# Nanobody replacements against tropinone reductase I

Target, tropinone reductase I from Phaseoleae (possibly a single domain): MAETKLSCFKDKRWSLHGMTALVTGGTRGIGHAIAEELAEFGAAVHVCARKQQDIDRCLEEWNNKGLRITGSVCDVQSHDQRKKLMENVAFIFQGKLNILV

Starting nanobody, numbered sequentially like the target: EVQLQASGGGLVQAGGSLRLSCAASGRISSIYPYAWFRQAPGKEREFVTAINWNGGSTSYTDSVKGRFTISRDNAKNTVYLEMNSLKPEDTAVYYCATGFKYYPGGFTEAEAYKYWGQGTQVTVSS

Structure prediction before any mutation:
Amino acid sequence: MAETKLSCFKDKRWSLHGMTALVTGGTRGIGHAIAEELAEFGAAVHVCARKQQDIDRCLEEWNNKGLRITGSVCDVQSHDQRKKLMENVAFIFQGKLNILV
Amino acid sequence: EVQLQASGGGLVQAGGSLRLSCAASGRISSIYPYAWFRQAPGKEREFVTAINWNGGSTSYTDSVKGRFTISRDNAKNTVYLEMNSLKPEDTAVYYCATGFKYYPGGFTEAEAYKYWGQGTQVTVSS
Repeated sequence: MAETKLSCFKDKRWSLHGMTALVTGGTRGIGHAIAEELAEFGAAVHVCARKQQDIDRCLEEWNNKGLRITGSVCDVQSHDQRKKLMENVAFIFQGKLNILV
Repeated sequence: EVQLQASGGGLVQAGGSLRLSCAASGRISSIYPYAWFRQAPGKEREFVTAINWNGGSTSYTDSVKGRFTISRDNAKNTVYLEMNSLKPEDTAVYYCATGFKYYPGGFTEAEAYKYWGQGTQVTVSS
């Protein structure tokens, strides 16, 4: 008998509704998969990456799926770009960031 | 197709008040903020105020702080701008915008917004 969903408190339906997430490097590889999964569980997600064209492509894909994801260009090694990223994230997420990847 | 309809403008004497409305129709992502911009004769369009998707974050340009209030009613897909203590320098066409997609300048830049209303004229006489 498979009871993988409801046999313990860890199997309660975890929803990320009301959670906010920033995913760095979120346009490819593991970051892309994480951003998509978080949004599918109900989180509001913002992704950043270094290339505008990757951001634009992913946002079109995710918008077509109905996912709540925004995105921006950011080189996380740049102090000025990190600062601008955090100002936009704070505005979008009301100053609350629950998850950082 | 997303359409924004701005209304509520008019002529008012200095010190008076107006309430602008921007009704949105079509499919709009619930995470998008709304903004108001304005353009006075002979000047560039400028940021006035913005509100995030649930109303918990607002931002105002300095010249309108304390006088203007942005709000939204998500059930009606409508955003409002309450304008009090109006001054002649507030005279402009006011545009609402949404469909926020970050570009280098962020939420105070006009190019960050995909969808725009047609504008509504506000004229403040002295």

All structures and binding outcomes here came from computational prediction, not from measurement.

## Ile51→Leu, Tyr102→Val and Gly106→Arg

The first candidate altered one CDR2 and two CDR3 residues in a nanobody that had no reliable pose, and thus no contacts to assign. The predicted effect was positive, and it became the current lead. Val102 lay against target Gln52, while Leu51 only grazed Phe91. Arg106 packed on target Lys84 and Glu87 and formed a salt bridge with the glutamate, despite nearby positive charges at Lys83 and Lys84. That pairing may have helped, though no replacement was tested alone.

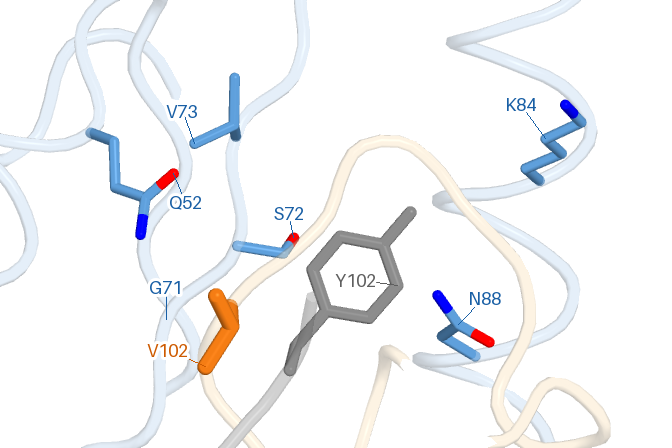
Tyr102→Val, with the old side chain gray, the new one orange, and target residues including Gln52, Ser72 and Asn88 blue. Throughout, dashed lines are the polar contacts of just the one model drawn; the discussion ignores those that don't recur across predictions.

## Arg27→Tyr and Asn52→Leu

Arg27 in CDR1 brushed target Asn63 and Asn64. Asn52 in CDR2 packed on target Phe91 and Ile92 and hydrogen-bonded to their backbone. The pair was expected to reduce affinity and was dropped. No dependable pose emerged, possibly because a leucine side chain cannot form hydrogen bonds.

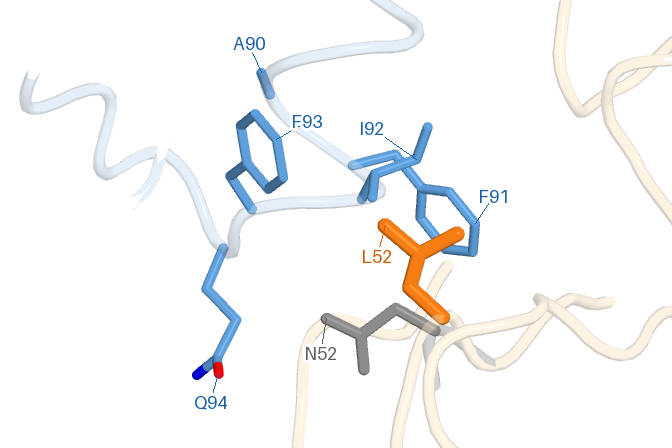
Asn52→Leu, overlaid on the earlier pose near target Phe91 and Ile92.

## Ser57→Val, Phe100→Gln and Arg106→Gln

Ser57 in CDR2 touched target Phe91 and Gln94 and hydrogen-bonded to their backbone. In CDR3, Phe100 rested on target Asn88 and Ile92, and Arg106 paired with Glu87. This candidate was predicted to diminish binding sharply, so the current lead stayed. Losing a hydroxyl, an aromatic ring and a charge together may explain why it had no clear pose.

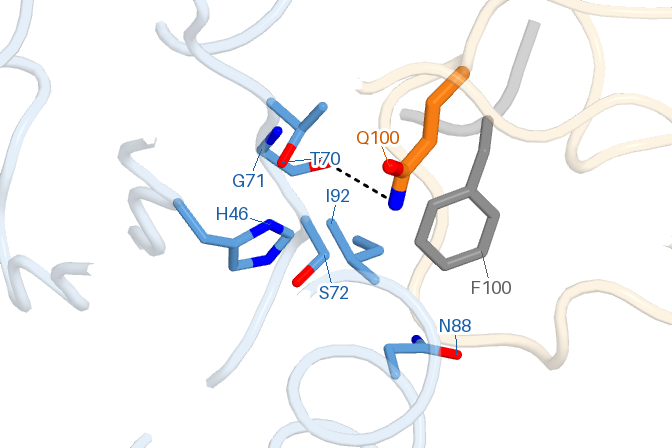
Phe100→Gln beside target His46, Thr70, Asn88 and Ile92.

## Asn54→Arg and Pro104→Gly

Asn54 in CDR2 hydrogen-bonded to target Gln94, and Pro104 in CDR3 packed on target Val73. The replacements were expected to enhance affinity, and both entered the current lead.

Arg54 reached the backbone of target Gly18. Gly104 formed a backbone-to-backbone hydrogen bond with target Val73, and Val102 gained similar bonds to Gly71 and Val73. Binder Trp53 also picked up target Ala44, while the Gly56 bond to Gln94 and the Phe100 contact with Asn88 disappeared. Proline lacks a backbone NH, so removing it plausibly let CDR3 pair with the target strand, although Arg54 may have contributed.

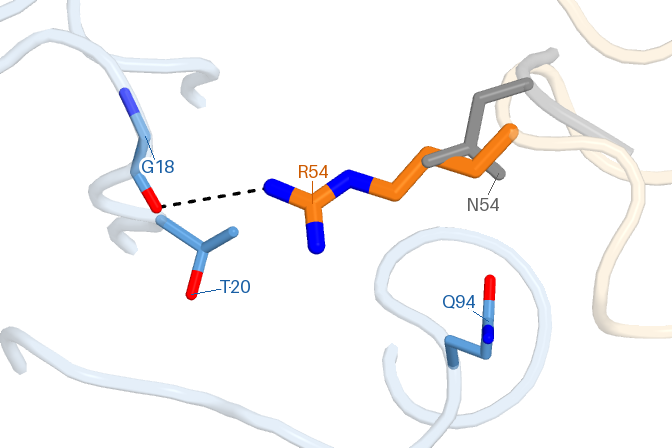
Asn54→Arg near target Gly18, Thr20 and Gln94.

## Ile31→Thr and Arg106→Gly

Ile31 in CDR1 sat against target Ala44, Arg68, Ile69 and Thr70, while Arg106 still bridged to Glu87. The predicted effect was strongly negative, and neither replacement was kept. The pose became uncertain, perhaps because threonine offers less nonpolar surface and glycine cannot make the salt bridge.

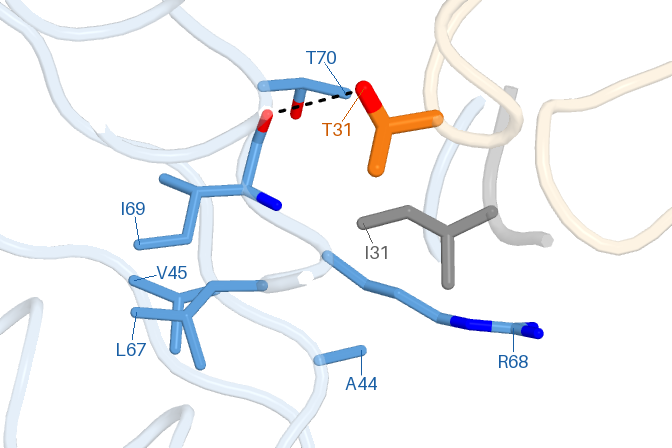
Ile31→Thr among target Ala44, Arg68, Ile69 and Thr70.

## Ile31→Leu

Here only the isoleucine on target Ala44 and Arg68 through Thr70 changed. Affinity was expected to fall steeply, and the candidate, which lacked a trustworthy pose, was discarded. Leucine has the same size and similar hydrophobicity but branches farther from the backbone, suggesting that this site depended on shape.

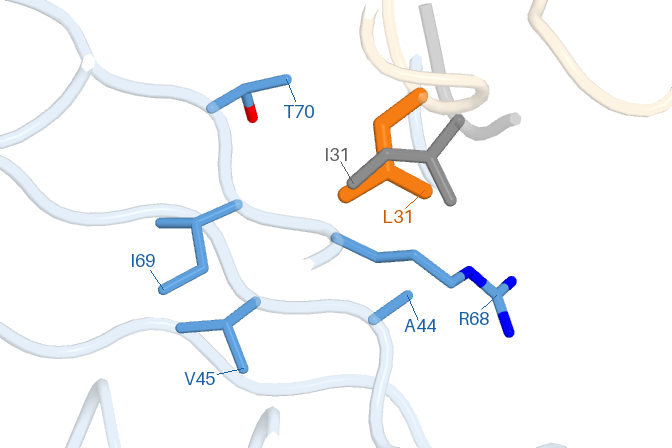
Ile31→Leu beside target Ala44, Val45 and Ile69.

## Val102→Tyr, Gly104→Pro and Arg106→Gly

Val102 and Gly104 paired with the target backbone at Gly71 and Val73, with Val102 also touching Ser72 and Asn88; Arg106 engaged Lys84 and Glu87. Restoring the three starting residues was predicted to diminish binding greatly, and the current lead stood. The loss of a defined pose probably reflected disrupted strand pairing, the missing salt bridge, or both.

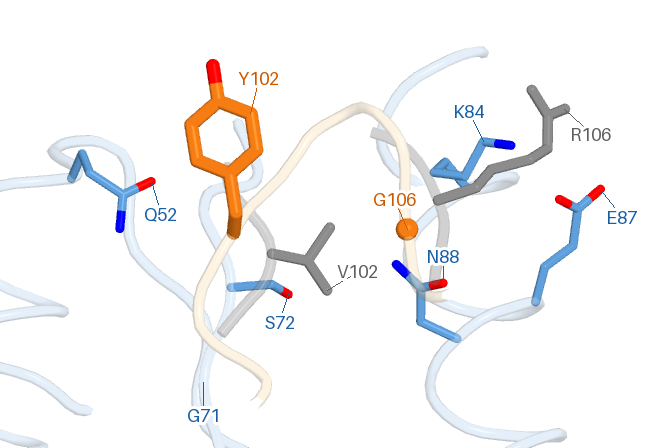
Val102→Tyr and Arg106→Gly near target Ser72, Lys84, Glu87 and Asn88.

## Phe107→Ile

Phe107 in CDR3 packed on target Asn88 and Phe91, and its backbone hydrogen-bonded to Asn88. This replacement had a markedly negative predicted effect and was rejected. No convincing pose remained. A smaller, branched side chain probably could not cover the target helix as the flat ring had.

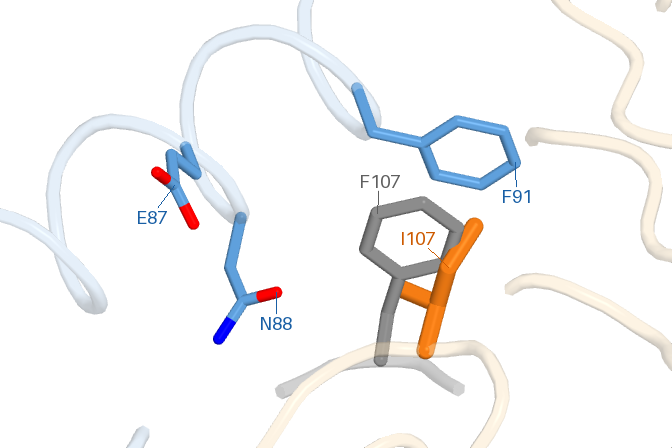
Phe107→Ile facing target Glu87, Asn88 and Phe91.

## Phe100→Gln and Arg106→Asn

Phe100 now lay against target His46, Thr70 and Ile92, and Arg106 paired with Glu87. The candidate was expected to reduce affinity considerably and was set aside. It could not be placed reliably, perhaps because neutral amides supply neither the ring's packing nor the arginine's charge.

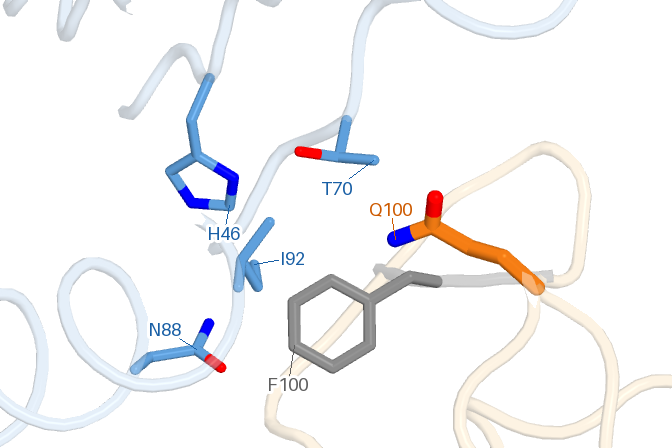
Phe100→Gln near target His46, Thr70 and Ile92.

## Ile31→Ser, Phe100→Tyr and Arg106→Gly

These replacements involved the binder's contacts with the target's Ala44 patch, His46 patch and Glu87, respectively. Binding was predicted to diminish substantially, leaving the current lead in place. The pose was unresolved. Since even leucine was poorly tolerated at position 31, serine might have sufficed to cause this, so little could be learned about Tyr100.

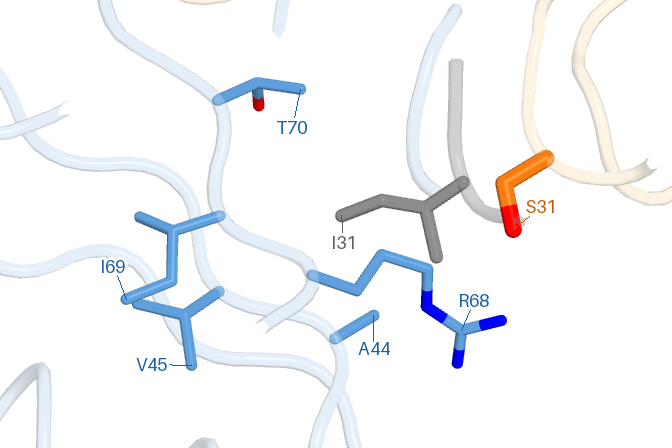
Ile31→Ser beside target Ala44, Arg68 and Thr70.

## Ile31→Thr, Val102→Tyr and Arg106→Gly

Ile31 covered the target's Ala44 patch, Val102 ran along Gly71 to Val73, and Arg106 met Glu87. The predicted effect was heavily negative, with no settled pose, and nothing was carried forward. Ile31→Thr with Arg106→Gly had already fared similarly, so the tyrosine's role stayed unclear.

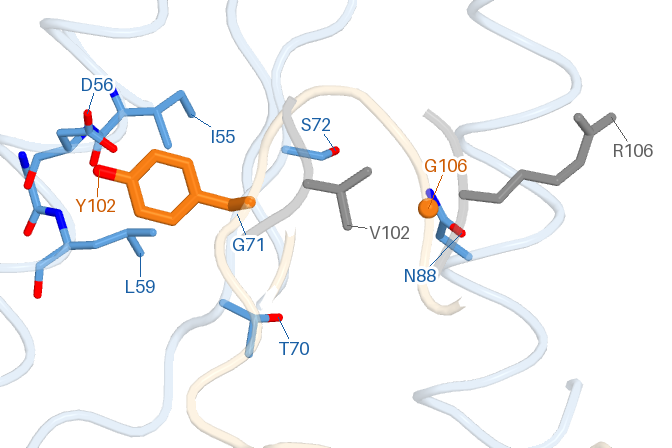
Val102→Tyr and Arg106→Gly, overlaid on the earlier pose with target Ile55, Leu59, Ser72 and Asn88.

## Lys101→Arg

Lys101 in CDR3 formed a salt bridge with target Asp56 and packed on Leu59. Arginine was predicted to boost binding greatly, making this candidate the current lead. Arg101 packed on target Ile55 and Leu59, but the salt bridge was gone, as was binder Trp53's contact with Ile92. The longer side chain and its flat guanidinium group may have covered the helix better, though the contacts did not fully explain so large a gain.

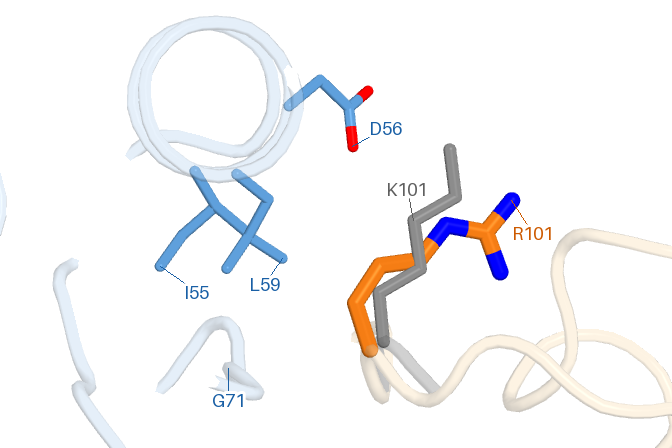
Lys101→Arg beside target Ile55, Asp56 and Leu59.

## Arg27→Gly, Ser30→Leu and Gly105→Lys

In CDR1, Arg27 packed on target Asn64 and hydrogen-bonded to its backbone, while Ser30 skimmed Arg68. The backbone of Gly105 in CDR3 bonded to target Asn88. A large drop in affinity was expected, and the candidate was abandoned. Its pose was indeterminate; losing the arginine or crowding the glycine's position could each have been responsible.

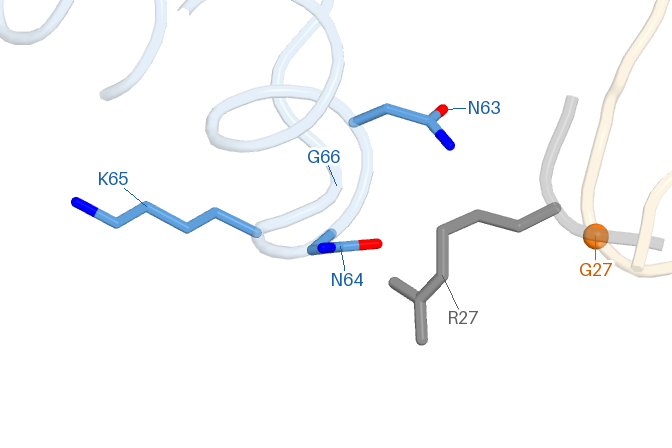
Arg27→Gly, overlaid on the earlier pose near target Asn63 and Asn64.

## Ile31→Thr, Asn52→Trp and Tyr103→Lys

Ile31 occupied the target's Ala44 patch, and Asn52 touched Phe91 and Ile92, bonding to the Phe91 backbone. Tyr103 in CDR3 packed on target Gln52 and Asp56 and hydrogen-bonded to the latter. The trio was predicted to diminish binding severely and was not retained. With no credible pose, altered packing at any of the three sites remained a possible cause.

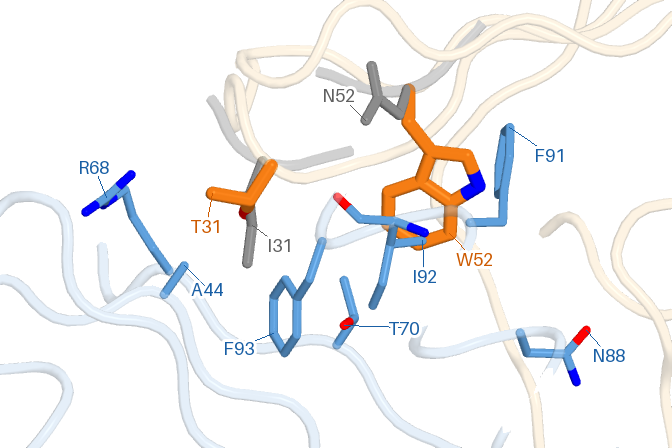
Asn52→Trp and Ile31→Thr, overlaid on the earlier pose with target Ala44, Thr70, Phe91 and Ile92.

## Ser57→Tyr, Thr108→Arg and Glu111→Ser

Ser57 touched target Phe91 and Gln94 and bonded to the Phe91 backbone, whereas Thr108 and Glu111 in CDR3 made no lasting target contact. The predicted effect was positive, and all three replacements joined the current lead.

Tyr57 gave up the hydrogen bond but spread across target Ala90, Phe91 and Gln94. Binder Trp53 regained Ile92, Phe100 reached Phe91, and Arg27 added a hydrogen bond to Asn64. Broader aromatic packing was a plausible cause, but indirect help from Arg108 and Ser111, still without persistent contacts, could not be excluded.

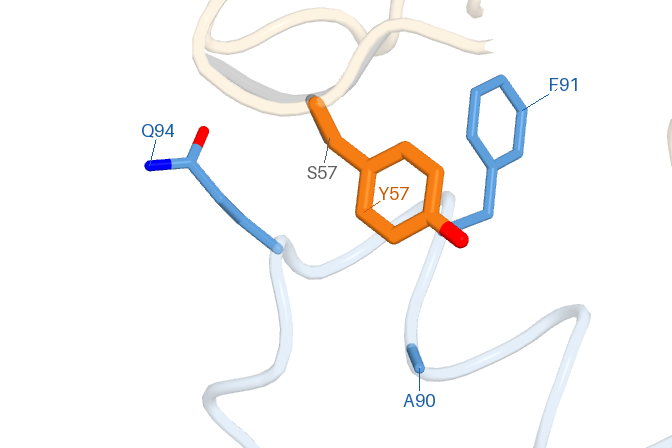
Ser57→Tyr against target Ala90, Phe91 and Gln94.

## Pro33→Met

Pro33 in CDR1 nestled against target Phe91 and Ile92. Methionine was expected to reduce affinity drastically, so proline stayed. The candidate had no reliable pose, suggesting that a long, flexible side chain could not substitute for the compact, rigid ring.

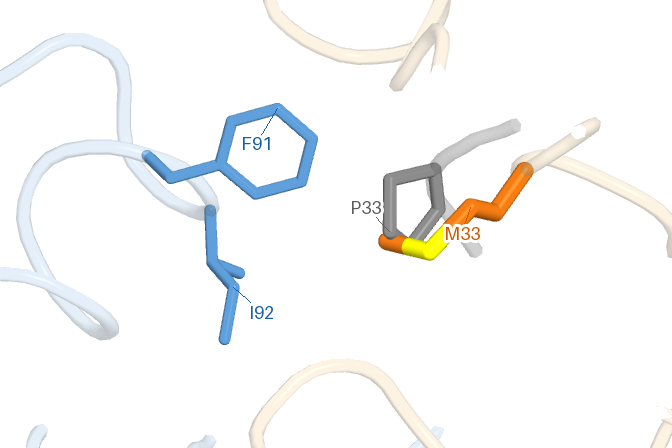
Pro33→Met beside target Phe91 and Ile92.

## Asn52→Leu and Phe100→Met

Both binder residues packed on target Phe91 and Ile92. Asn52 also hydrogen-bonded to Gln94 and the Phe91 backbone, while Phe100 touched His46 and Thr70 and paired with the Gly71 backbone. The predicted effect was strongly negative, and the current lead was kept. No firm pose was found, possibly because hydrophobicity alone could not replace the amide's bonds or the ring's shape.

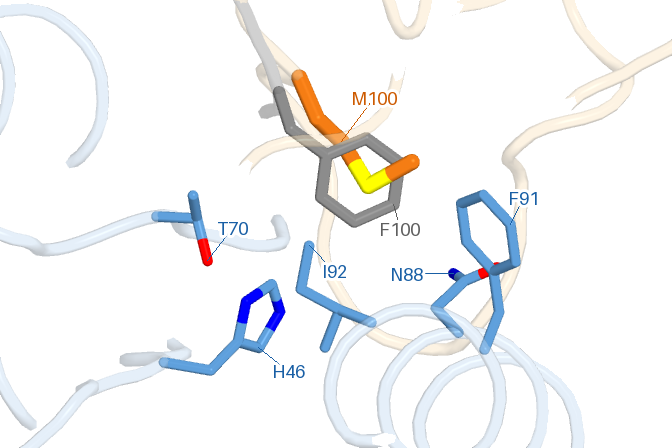
Phe100→Met, overlaid on the earlier pose among target His46, Thr70, Phe91 and Ile92.

## What this target wants from a binder

The best design was the candidate that added Ser57→Tyr, Thr108→Arg and Glu111→Ser. It had a confidently modelled interface and far better predicted binding than the start.

Final sequence: EVQLQASGGGLVQAGGSLRLSCAASGRISSIYPYAWFRQAPGKEREFVTALNWRGGYTSYTDSVKGRFTISRDNAKNTVYLEMNSLKPEDTAVYYCATGFRVYGGRFREASAYKYWGQGTQVTVSS

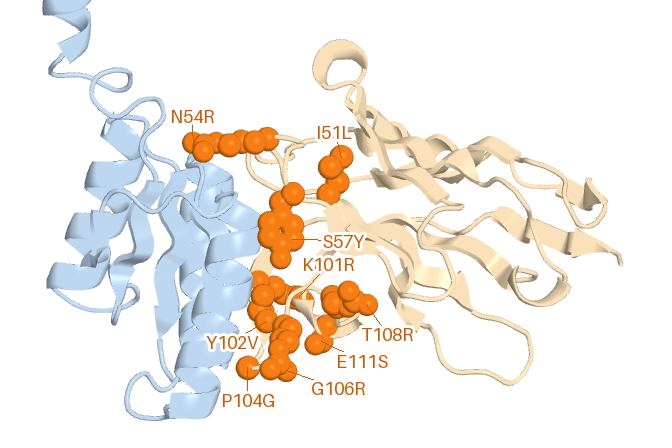
The final complex, with the target pale blue, the binder pale orange, and side chains that differ from the start as orange spheres.

The predictions favored a CDR3 whose backbone paired with target Gly71 and Val73 through Phe100, Val102 and Gly104. They also favored close packing around target Phe91 and Ile92, provided by compact Pro33, hydrogen-bonding Asn52 and aromatic Trp53, Tyr57, Phe100 and Phe107.

Single replacements gave the clearest preferences: isoleucine at binder position 31, proline at 33, arginine at 101 and phenylalanine at 107. Support for Asn52, Phe100 and a positive Arg106 opposite target Glu87 was less direct, because they never changed alone.

The predictions argued against proline in the pairing segment, against removing polar anchors, and against treating hydrophobic side chains as interchangeable.